# Design review: an antibody Fv against a DUF982 protein

The target is a DUF982 domain-containing protein from Hyphomicrobiales; the sequence used here may be a single domain of it.

Target sequence: MRTELDTKQFAEPVLVRLSSGIVSIGSVQEASDLLASVEWPGPRDELHANALETCLKVLDGHRSTGDARARLVDAALAAGIYSDAVR

Starting heavy and light variable domains: VH: EVQLVESGGGLVKPGGSLRLSCAASGFTFSSYDMNWVRQAPGKGLEWVGRIWYKGVSSPTDYAAPVKGRFTISRDDSKNTLYLQMNSLKSEDTAVYYCTTLIRDRDTGEVYSYWGQGTLVTVSS VL: QSVLTQPPSVSGAPGQRVTISCTGSSSIMGSGNFVYWYQQLPGTAPKLIIYGNNNRASGVPDRFSASKSGPSASLAITGLQAEDEADYYCQSQENTRRIREVFGTGTKVTVL

Modelled complex:
């Protein structure tokens, strides 16, 4: 039996604008780490809680990675940090 | 000014129970995760657990040594964090701190806030 | 259980540079993890000095700096001063099913 860290990769990364610059969030684990951290600049509001809880449920095997990505984007847009750096 | 004040520590026999409180002021308590961290005499810091802010339905996480024995709760109407400790063991002897990290929304500056700690001694 | 390993002690003369390493497995020191550093002066509660791998907390002098590369993070103190004599802890998260916080084993800095 192998012990592996399953980070639950996103089909496409989410780019967010943090104090350190544009950061690419490519997995549910990375998203949950960001949402849980003081690095998240926005308020801990309903959209943030929904994003965090959805990420945790995906890691626990109860939701899809697509759901977590969508909730992260919703929270990032509301916090004003969502980035489409190509555009 | 943010303040965190722990209380409820004391001497207890193995197998006993204690409830610690952490009174919070100076910030919107319901909007922040709160953590318990302990430090055995002469030892390092050990994370005990966390309660998430209002709106997270699976709200608590615990370190393995305390899971099933300790329960973290909060009363947002009283700005108070709690730690219920049951089935206490000698290795639970420590100073217990409540703590949080706060980002100032206006300046972006990050501060840590810790209480003074409350000593729990588990001894026969 | 995952461990963040630090040297038990480091020392330096006033004005010198010391570094403190913090290493762990990919589950707690991966690319998405954020490392925090705390200073604990004797008899006091810990104080945050670094958050988000390399950002100084409010009021922390610029002689404190930190970095993270691969499985390793490092705190550097330049211009070492007597008041820097303290215990230092790194912290990160383990995020396999739930988010758990992990403190490092701690490093005592002695100023000679």
């Amino acid at each position: 039996m192998r012990t592996e860290l399953d980070t639950k990769q996103f089909a496409e990364p989410v780019l967010v604008r943090l104090s350190s610059g544009i950061v690419s969030i490519g997995s549910v684990q990375e998203a949950s780490d960001l949402l849980a951290s003081v690095e998240w600049p926005g308020p801990r509001d309903e959209l943030h809680a929904n994003a965090l809880e959805t990420c945790l449920k995906v890691l626990d095997g109860h939701r899809s990675t697509g759901d977590a990505r969508a909730r992260l984007v919703d929270a990032a847009l509301a916090a004003g940090i969502y980035s489409d750096a190509v555009r | 000014e943010v303040q965190l004040v722990e209380s409820g520590g004391g001497l207890v026999k193995p197998g006993g129970s204690l409830r610690l409180s952490c009174a919070a002021s100076g910030f919107t308590f319901s909007s922040y995760d709160m953590n318990w961290v302990r430090q055995a005499p002469g030892k390092g810091l050990e994370w005990v657990g966390r309660i998430w802010y209002k709106g997270v339905s699976s709200p608590t996480d615990y370190a393995a040594p305390v899971k099933g024995r300790f329960t973290i709760s909060r009363d947002d109407s009283k700005n108070t964090l709690y730690l219920q400790m049951n089935s206490l063991k000698s290795e639970d002897t420590a100073v217990y701190y409540c703590t949080t990290l706060i980002r100032d929304r206006d300046t972006g500056e990050v501060y840590s806030y810790w209480g003074q700690g409350t000593l729990v001694t588990v001894s026969s | 259980q995952s461990v963040l390993t630090q040297p038990p002690s480091v020392s330096g003369a006033p004005g010198q540079r010391v570094t403190i390493s913090c290493t762990g497995s990919s589950s707690i020191m991966g690319s998405g993890n954020f490392v925090y550093w705390y200073q604990q002066l004797p008899g006091t509660a810990p104080k945050l000095i670094i958050y988000g791998n390399n950002n100084r907390a409010s009021g922390v002098p610029d002689r404190f700096s930190a970095s993270k590369s691969g499985p390793s993070a490092s705190l550097a103190i330049t211009g070492l001063q007597a008041e820097d004599e303290a215990d230092y802890y790194c912290q990160s998260q383990e995020n396999t099913r739930r988010i758990r916080e992990v403190f490092g084993t701690g490093t005592k800095v002695t100023v000679l």

The site spans helices and the loops beside them. One helical stretch of the target presents Gln29, Glu30 and Asp33, a loop carries Val38, Glu39 and Arg44, and another helical stretch offers Leu52, Glu53, Leu56 and Asp60. Acidic side chains thus lie among small hydrophobic patches.

Every structure and binding outcome described here comes from computational prediction, not measurement. Antibody residues are labelled heavy or light and numbered sequentially along each chain. Each candidate is made from the current lead, initially the starting design, and compared with it.

## Around target Val38

Candidate 1 puts tyrosine in place of heavy Leu101, a CDR-H3 residue that rests against target Val38. It outperforms the starting design in silico and becomes the current lead. Tyrosine keeps the same partner, and its broad ring may cover the valine better. Nearby, heavy Arg103 gains a salt bridge to target Glu39, although light Tyr36 loses its hydrogen bond to the target backbone.

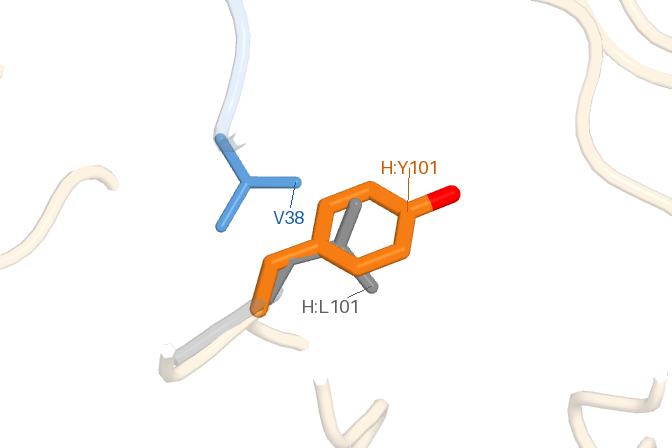
Tyrosine in place of heavy Leu101 beside target Val38, with the old side chain gray, the new one orange and the target blue. Dashes in these pictures mark polar contacts in a single prediction; a bond that most other predictions lack is treated as absent in the text.

Candidate 2 combines histidine in place of heavy Tyr101, on target Val38, with tyrosine in place of light Phe34, which lies in CDR-L1 against target Leu34 and Glu39. The pair underperforms in silico and is dropped. Histidine still meets Val38, and the new tyrosine also reaches target Asp33 and Ser37, but some heavy-chain packing on target Arg44 and Glu53 disappears. Both mutations add polarity beside hydrophobic residues, so either could be responsible.

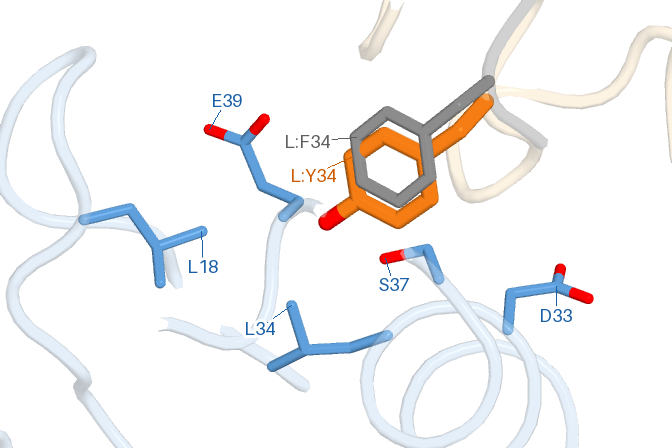
Tyrosine in place of light Phe34, with target Leu18, Asp33, Leu34, Ser37 and Glu39.

Candidate 3 has phenylalanine in place of heavy Tyr53 and asparagine in place of heavy Val110. The CDR-H2 tyrosine lies along target Arg44, His48 and Ala49, hydrogen bonding to His48 and nearby backbone, while the CDR-H3 valine touches target Val38. In silico, this candidate underperforms by a wide margin, and no reliable binding pose emerges. Losing the hydroxyl or bringing a polar amide up to Val38 could matter, but the effects cannot be separated.

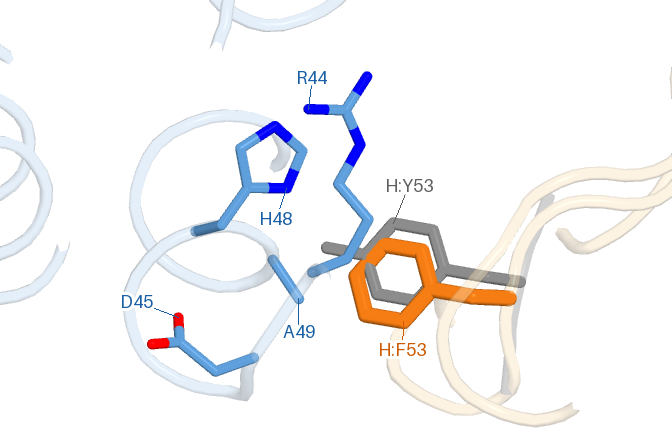
Phenylalanine in place of heavy Tyr53, with target Arg44, Asp45, His48 and Ala49.

## CDR-L1 and the helix at target Asp33

Candidate 4 places aspartate in place of light Asn33, which only grazes target Asp33. It underperforms the current lead severely in silico. The complex cannot be placed with confidence, but a likely cause is repulsion between neighbouring carboxylates, which needs no close packing to be felt.

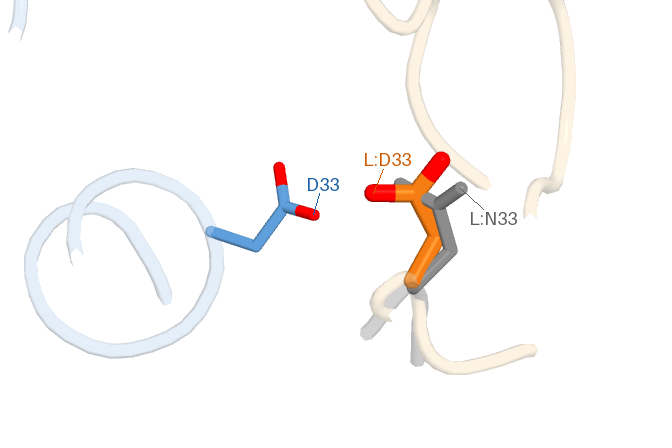
Aspartate in place of light Asn33 near target Asp33, with the variant laid onto the earlier design's pose.

Candidate 5 carries histidine in place of light Phe34, the ring against target Leu34 and Glu39. This single mutation greatly underperforms in silico, leaving the pose uncertain. A smaller, more polar ring is probably a poor substitute for phenylalanine's hydrophobic face next to the leucine.

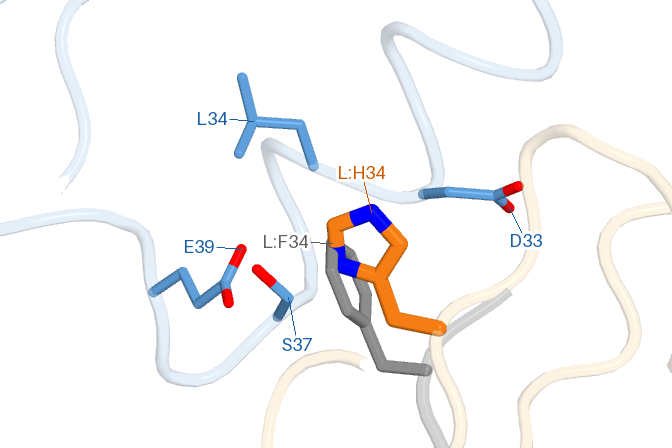
Histidine in place of light Phe34, with target Asp33, Leu34, Ser37 and Glu39.

## The target's central loop and its flanking helices

Candidate 6 pairs aspartate in place of heavy Tyr53 with tryptophan in place of light Tyr51. The former tyrosine contacts target Arg44, Asp45, His48 and Ala49; the latter, a framework residue, brushes target Glu39. The combination underperforms badly in silico. Tryptophan settles against Glu39, but aspartate hardly reaches Arg44, the pose shifts, and heavy Ser57 loses its hydrogen bonds to target Glu53. A poorly paired charge or the bulkier ring may displace the antibody.

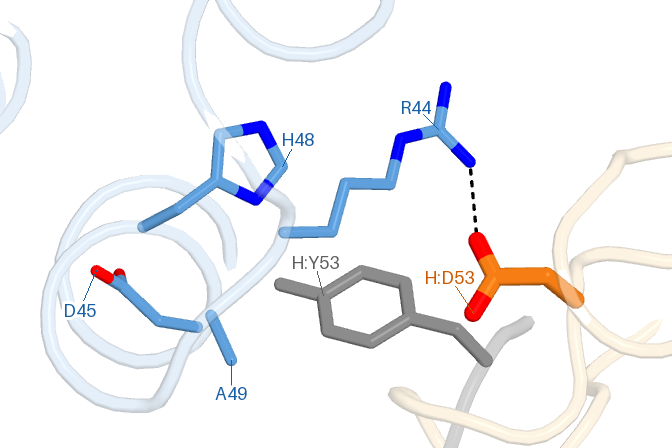
Aspartate in place of heavy Tyr53, with target Arg44, Asp45, His48 and Ala49.

Candidate 7 introduces aspartate in place of heavy Trp52, whose CDR-H2 ring covers target Ala36 and Leu52. In silico it underperforms sharply, with no dependable pose. A short, charged side chain presumably cannot bury this hydrophobic patch as the indole does.

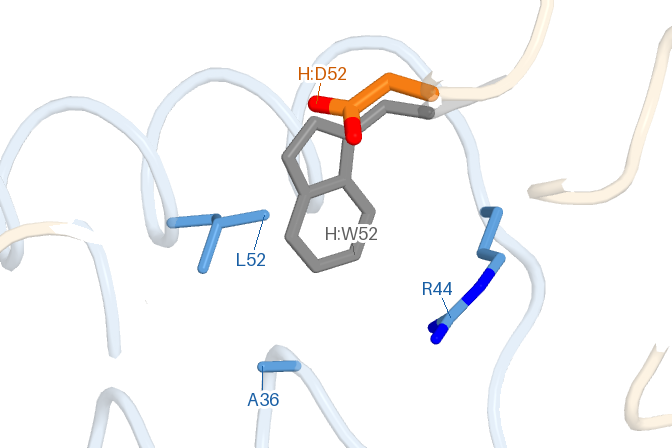
Aspartate in place of heavy Trp52, laid onto the earlier design's pose with target Ala36, Arg44 and Leu52.

Candidate 8 has glycine in place of heavy Arg103. This CDR-H3 arginine forms a salt bridge with target Glu39, hydrogen bonds to the backbone of Val38 and Glu39, and leans on Pro41. The candidate underperforms the current lead by a large margin in silico. Glycine makes a main-chain hydrogen bond with target Gly42 and CDR-H1 gains contacts along the loop, but heavy Asp33 loses its salt bridge to target Arg44. The new contacts apparently cannot make up for the lost charge pairing and packing.

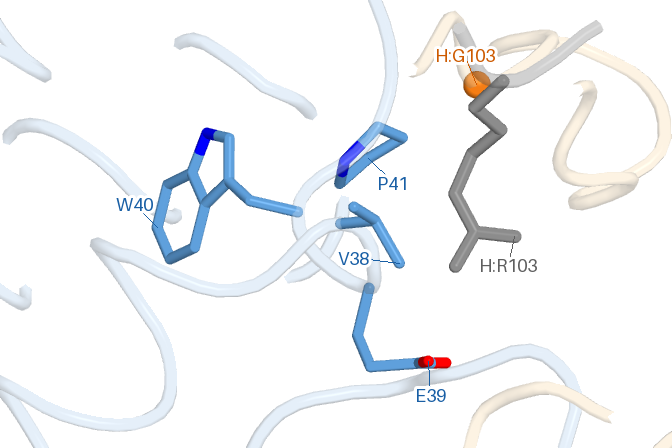
Glycine in place of heavy Arg103, with target Val38, Glu39, Trp40 and Pro41.

Candidate 9 brings arginine in place of heavy Ser31, a CDR-H1 residue just within reach of target Arg44, and valine in place of heavy Tyr101, on target Val38. Together they underperform heavily in silico and yield no trustworthy pose. Repulsion between the arginines and reduced coverage of Val38 are both plausible causes.

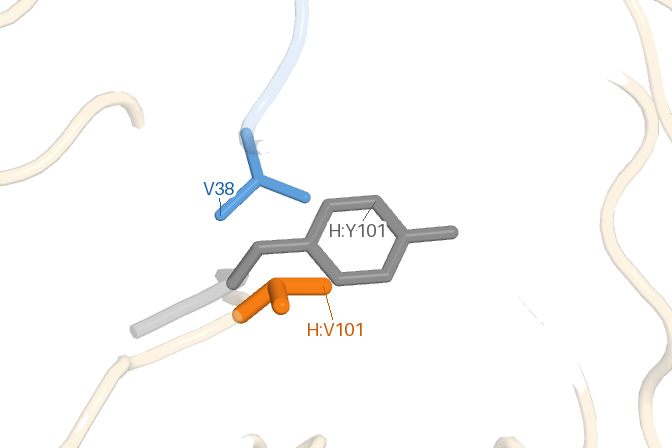
Valine in place of heavy Tyr101 beside target Val38, laid onto the earlier design's pose.

Candidate 10 combines threonine in place of heavy Tyr53 with arginine in place of light Gln93. The tyrosine contacts target Arg44, Asp45, His48 and Ala49, while the CDR-L3 glutamine skims target Asp33, Ala36 and Ser37. This candidate outperforms the current lead in silico, and both mutations are carried forward. The arginine packs against the residues that glutamine only skimmed and forms a salt bridge with target Asp33. Threonine keeps only the Arg44 contact, while heavy Ser31 and Tyr32 engage the target loop from Gly42 to Arg44. Charge pairing may explain the gain, and the smaller threonine may let CDR-H1 approach, but neither mutation is tested alone.

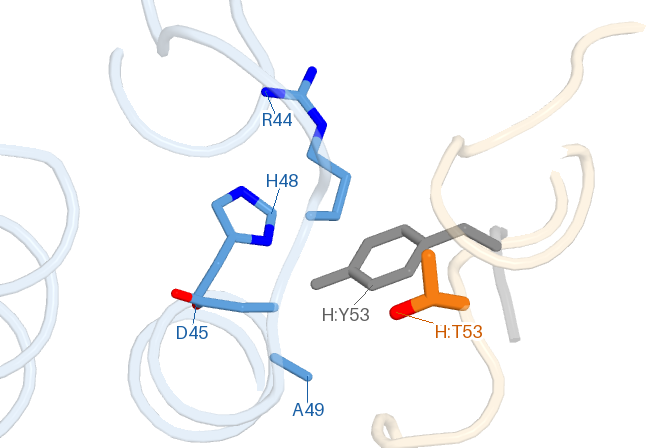
Threonine in place of heavy Tyr53, with target Arg44, Asp45, His48 and Ala49.

Candidate 11 has tyrosine in place of heavy Thr53, which touches target Arg44, and leucine in place of light Gly32, a CDR-L1 residue at the edge of target Glu30 and Asp33. It underperforms in silico. Tyrosine regains target His48 and Ala49, and leucine meets Glu30, but the pose moves and heavy Ser31 and Tyr32 lose their loop contacts. Added bulk at either position could cause that movement.

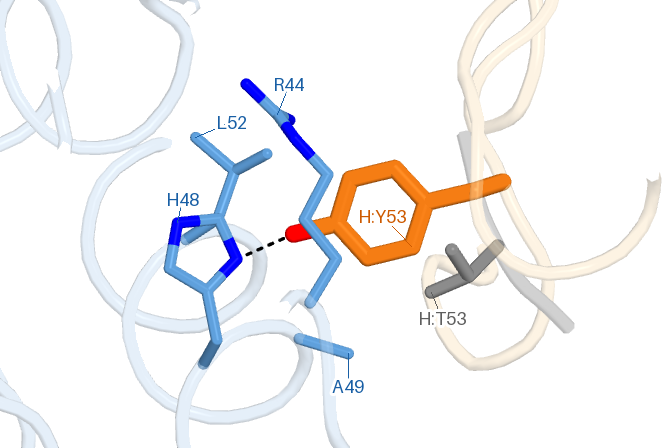
Tyrosine in place of heavy Thr53, with target Arg44, His48, Ala49 and Leu52.

## The light-chain rim near target Gln29 and Leu56

Candidate 12 joins leucine in place of light Gly32, near target Glu30 and Asp33, with glycine in place of light Thr96, a CDR-L3 residue in faint contact with target Glu4, Gln29 and Leu59. The result strongly underperforms in silico. Leucine rests on Glu30 and the new glycine's backbone hydrogen bonds to Gln29, but light Phe34 loses its packing on target Leu18 and Leu34 and its backbone hydrogen bond to target Asp33. This suggests that CDR-L1 no longer sits as well.

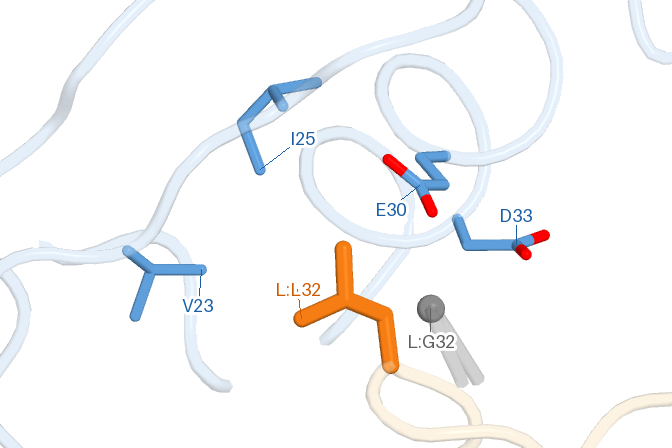
Leucine in place of light Gly32, with target Val23, Ile25, Glu30 and Asp33.

Candidate 13 carries only glycine in place of light Thr96, beside target Glu4, Gln29 and Leu59. In silico it underperforms the current lead, though less than candidate 12 does. Glycine again bonds to Gln29, while light Asn95 loses hydrogen bonds to target Ser32 and the Gln29 backbone. Threonine may help hold the loop in shape, and the comparison implies that leucine at light position 32 adds a cost of its own.

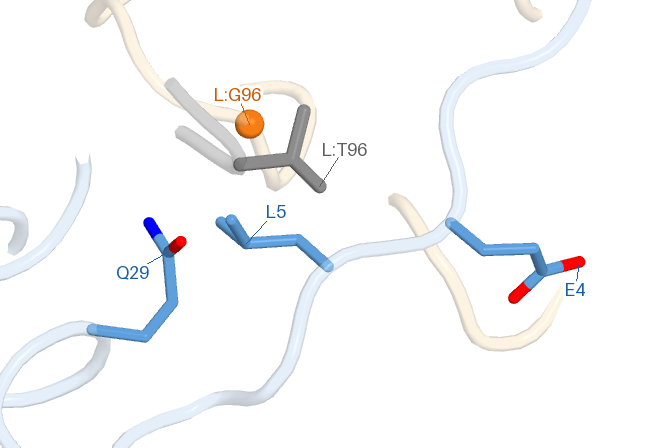
Glycine in place of light Thr96, with target Glu4, Leu5 and Gln29.

Candidate 14 puts alanine in place of light Arg98, a CDR-L3 residue with marginal contact to target Leu56. It underperforms steeply in silico, and its pose is unresolved. The direct contacts do not explain this; the arginine might support the loop or complement the site's negative charge.

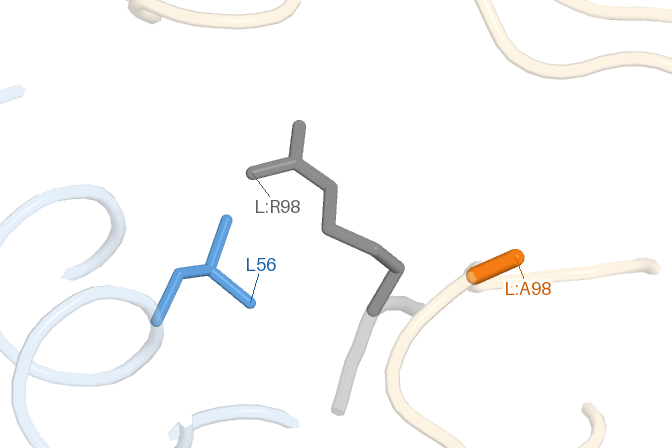
Alanine in place of light Arg98, beside target Leu56.

Candidate 15 pairs leucine in place of light Gly32, near target Glu30 and Asp33, with serine in place of light Asn95, which hydrogen bonds from CDR-L3 to target Gln29 and Ser32. The pair underperforms in silico. Leucine reaches target Ile25 and Glu30, and serine touches Gln29 and bonds to target Asp33, but heavy Ser31 and Tyr32 lose their loop contacts. Candidate 11 shares both the leucine and this loss, hinting that bulk here disturbs the far side of the interface, although the serine may contribute.

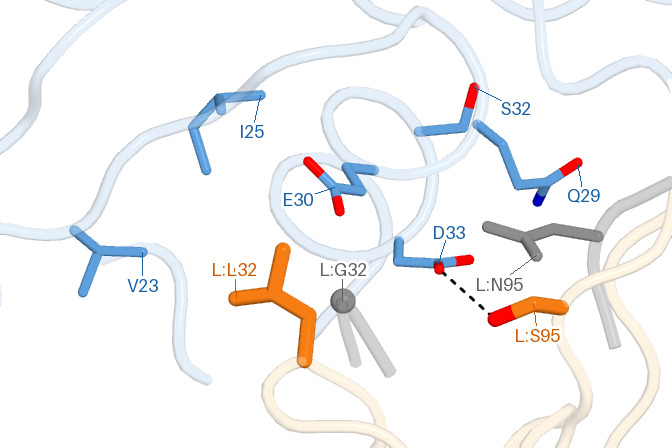
Serine in place of light Asn95 and leucine in place of light Gly32, with target Ile25, Gln29, Glu30, Ser32 and Asp33.

## The whole interface

Candidate 10 is the best design overall. It carries tyrosine in place of heavy Leu101, threonine in place of heavy Tyr53 and arginine in place of light Gln93. It outperforms the starting design in silico, and its interface is predicted with confidence.

Final sequences: VH: EVQLVESGGGLVKPGGSLRLSCAASGFTFSSYDMNWVRQAPGKGLEWVGRIWTKGVSSPTDYAAPVKGRFTISRDDSKNTLYLQMNSLKSEDTAVYYCTTYIRDRDTGEVYSYWGQGTLVTVSS VL: QSVLTQPPSVSGAPGQRVTISCTGSSSIMGSGNFVYWYQQLPGTAPKLIIYGNNNRASGVPDRFSASKSGPSASLAITGLQAEDEADYYCQSRENTRRIREVFGTGTKVTVL

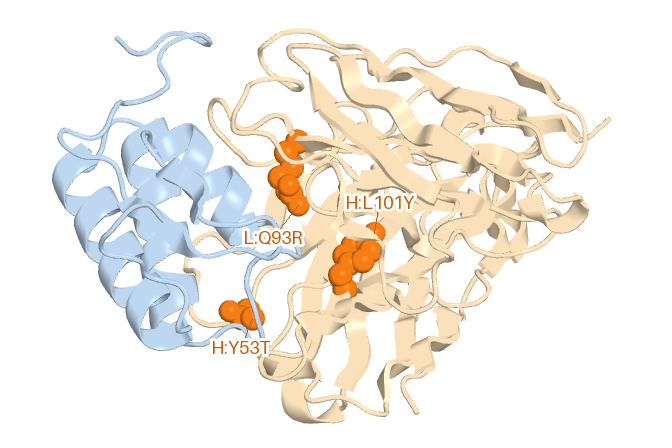
The final complex, with the target pale blue, the antibody pale orange and side chains that differ from the start as orange spheres.

The predictions favor aromatic cover for the target's hydrophobic patches: heavy Tyr101 on Val38, heavy Trp52 on Ala36 and Leu52, and light Phe34 on Leu18 and Leu34. They also favor arginine at heavy position 103, along target Glu39 and Pro41, and at light position 98, for less clear reasons. Light Arg93 opposite target Asp33 is favored together with the compact heavy Thr53. The modelled interface retains salt bridges from heavy Asp33 to target Arg44 and from light Arg97 to target Asp60, though neither antibody residue is varied.

The predictions disfavor an acidic side chain facing target Asp33, smaller polar replacements for heavy Trp52 or light Phe34, leucine at light position 32 and glycine at light position 96. They favor a binder that covers the hydrophobic patches, meets the acidic surface with positive charge, and adds contacts at the rim only where the existing ones survive.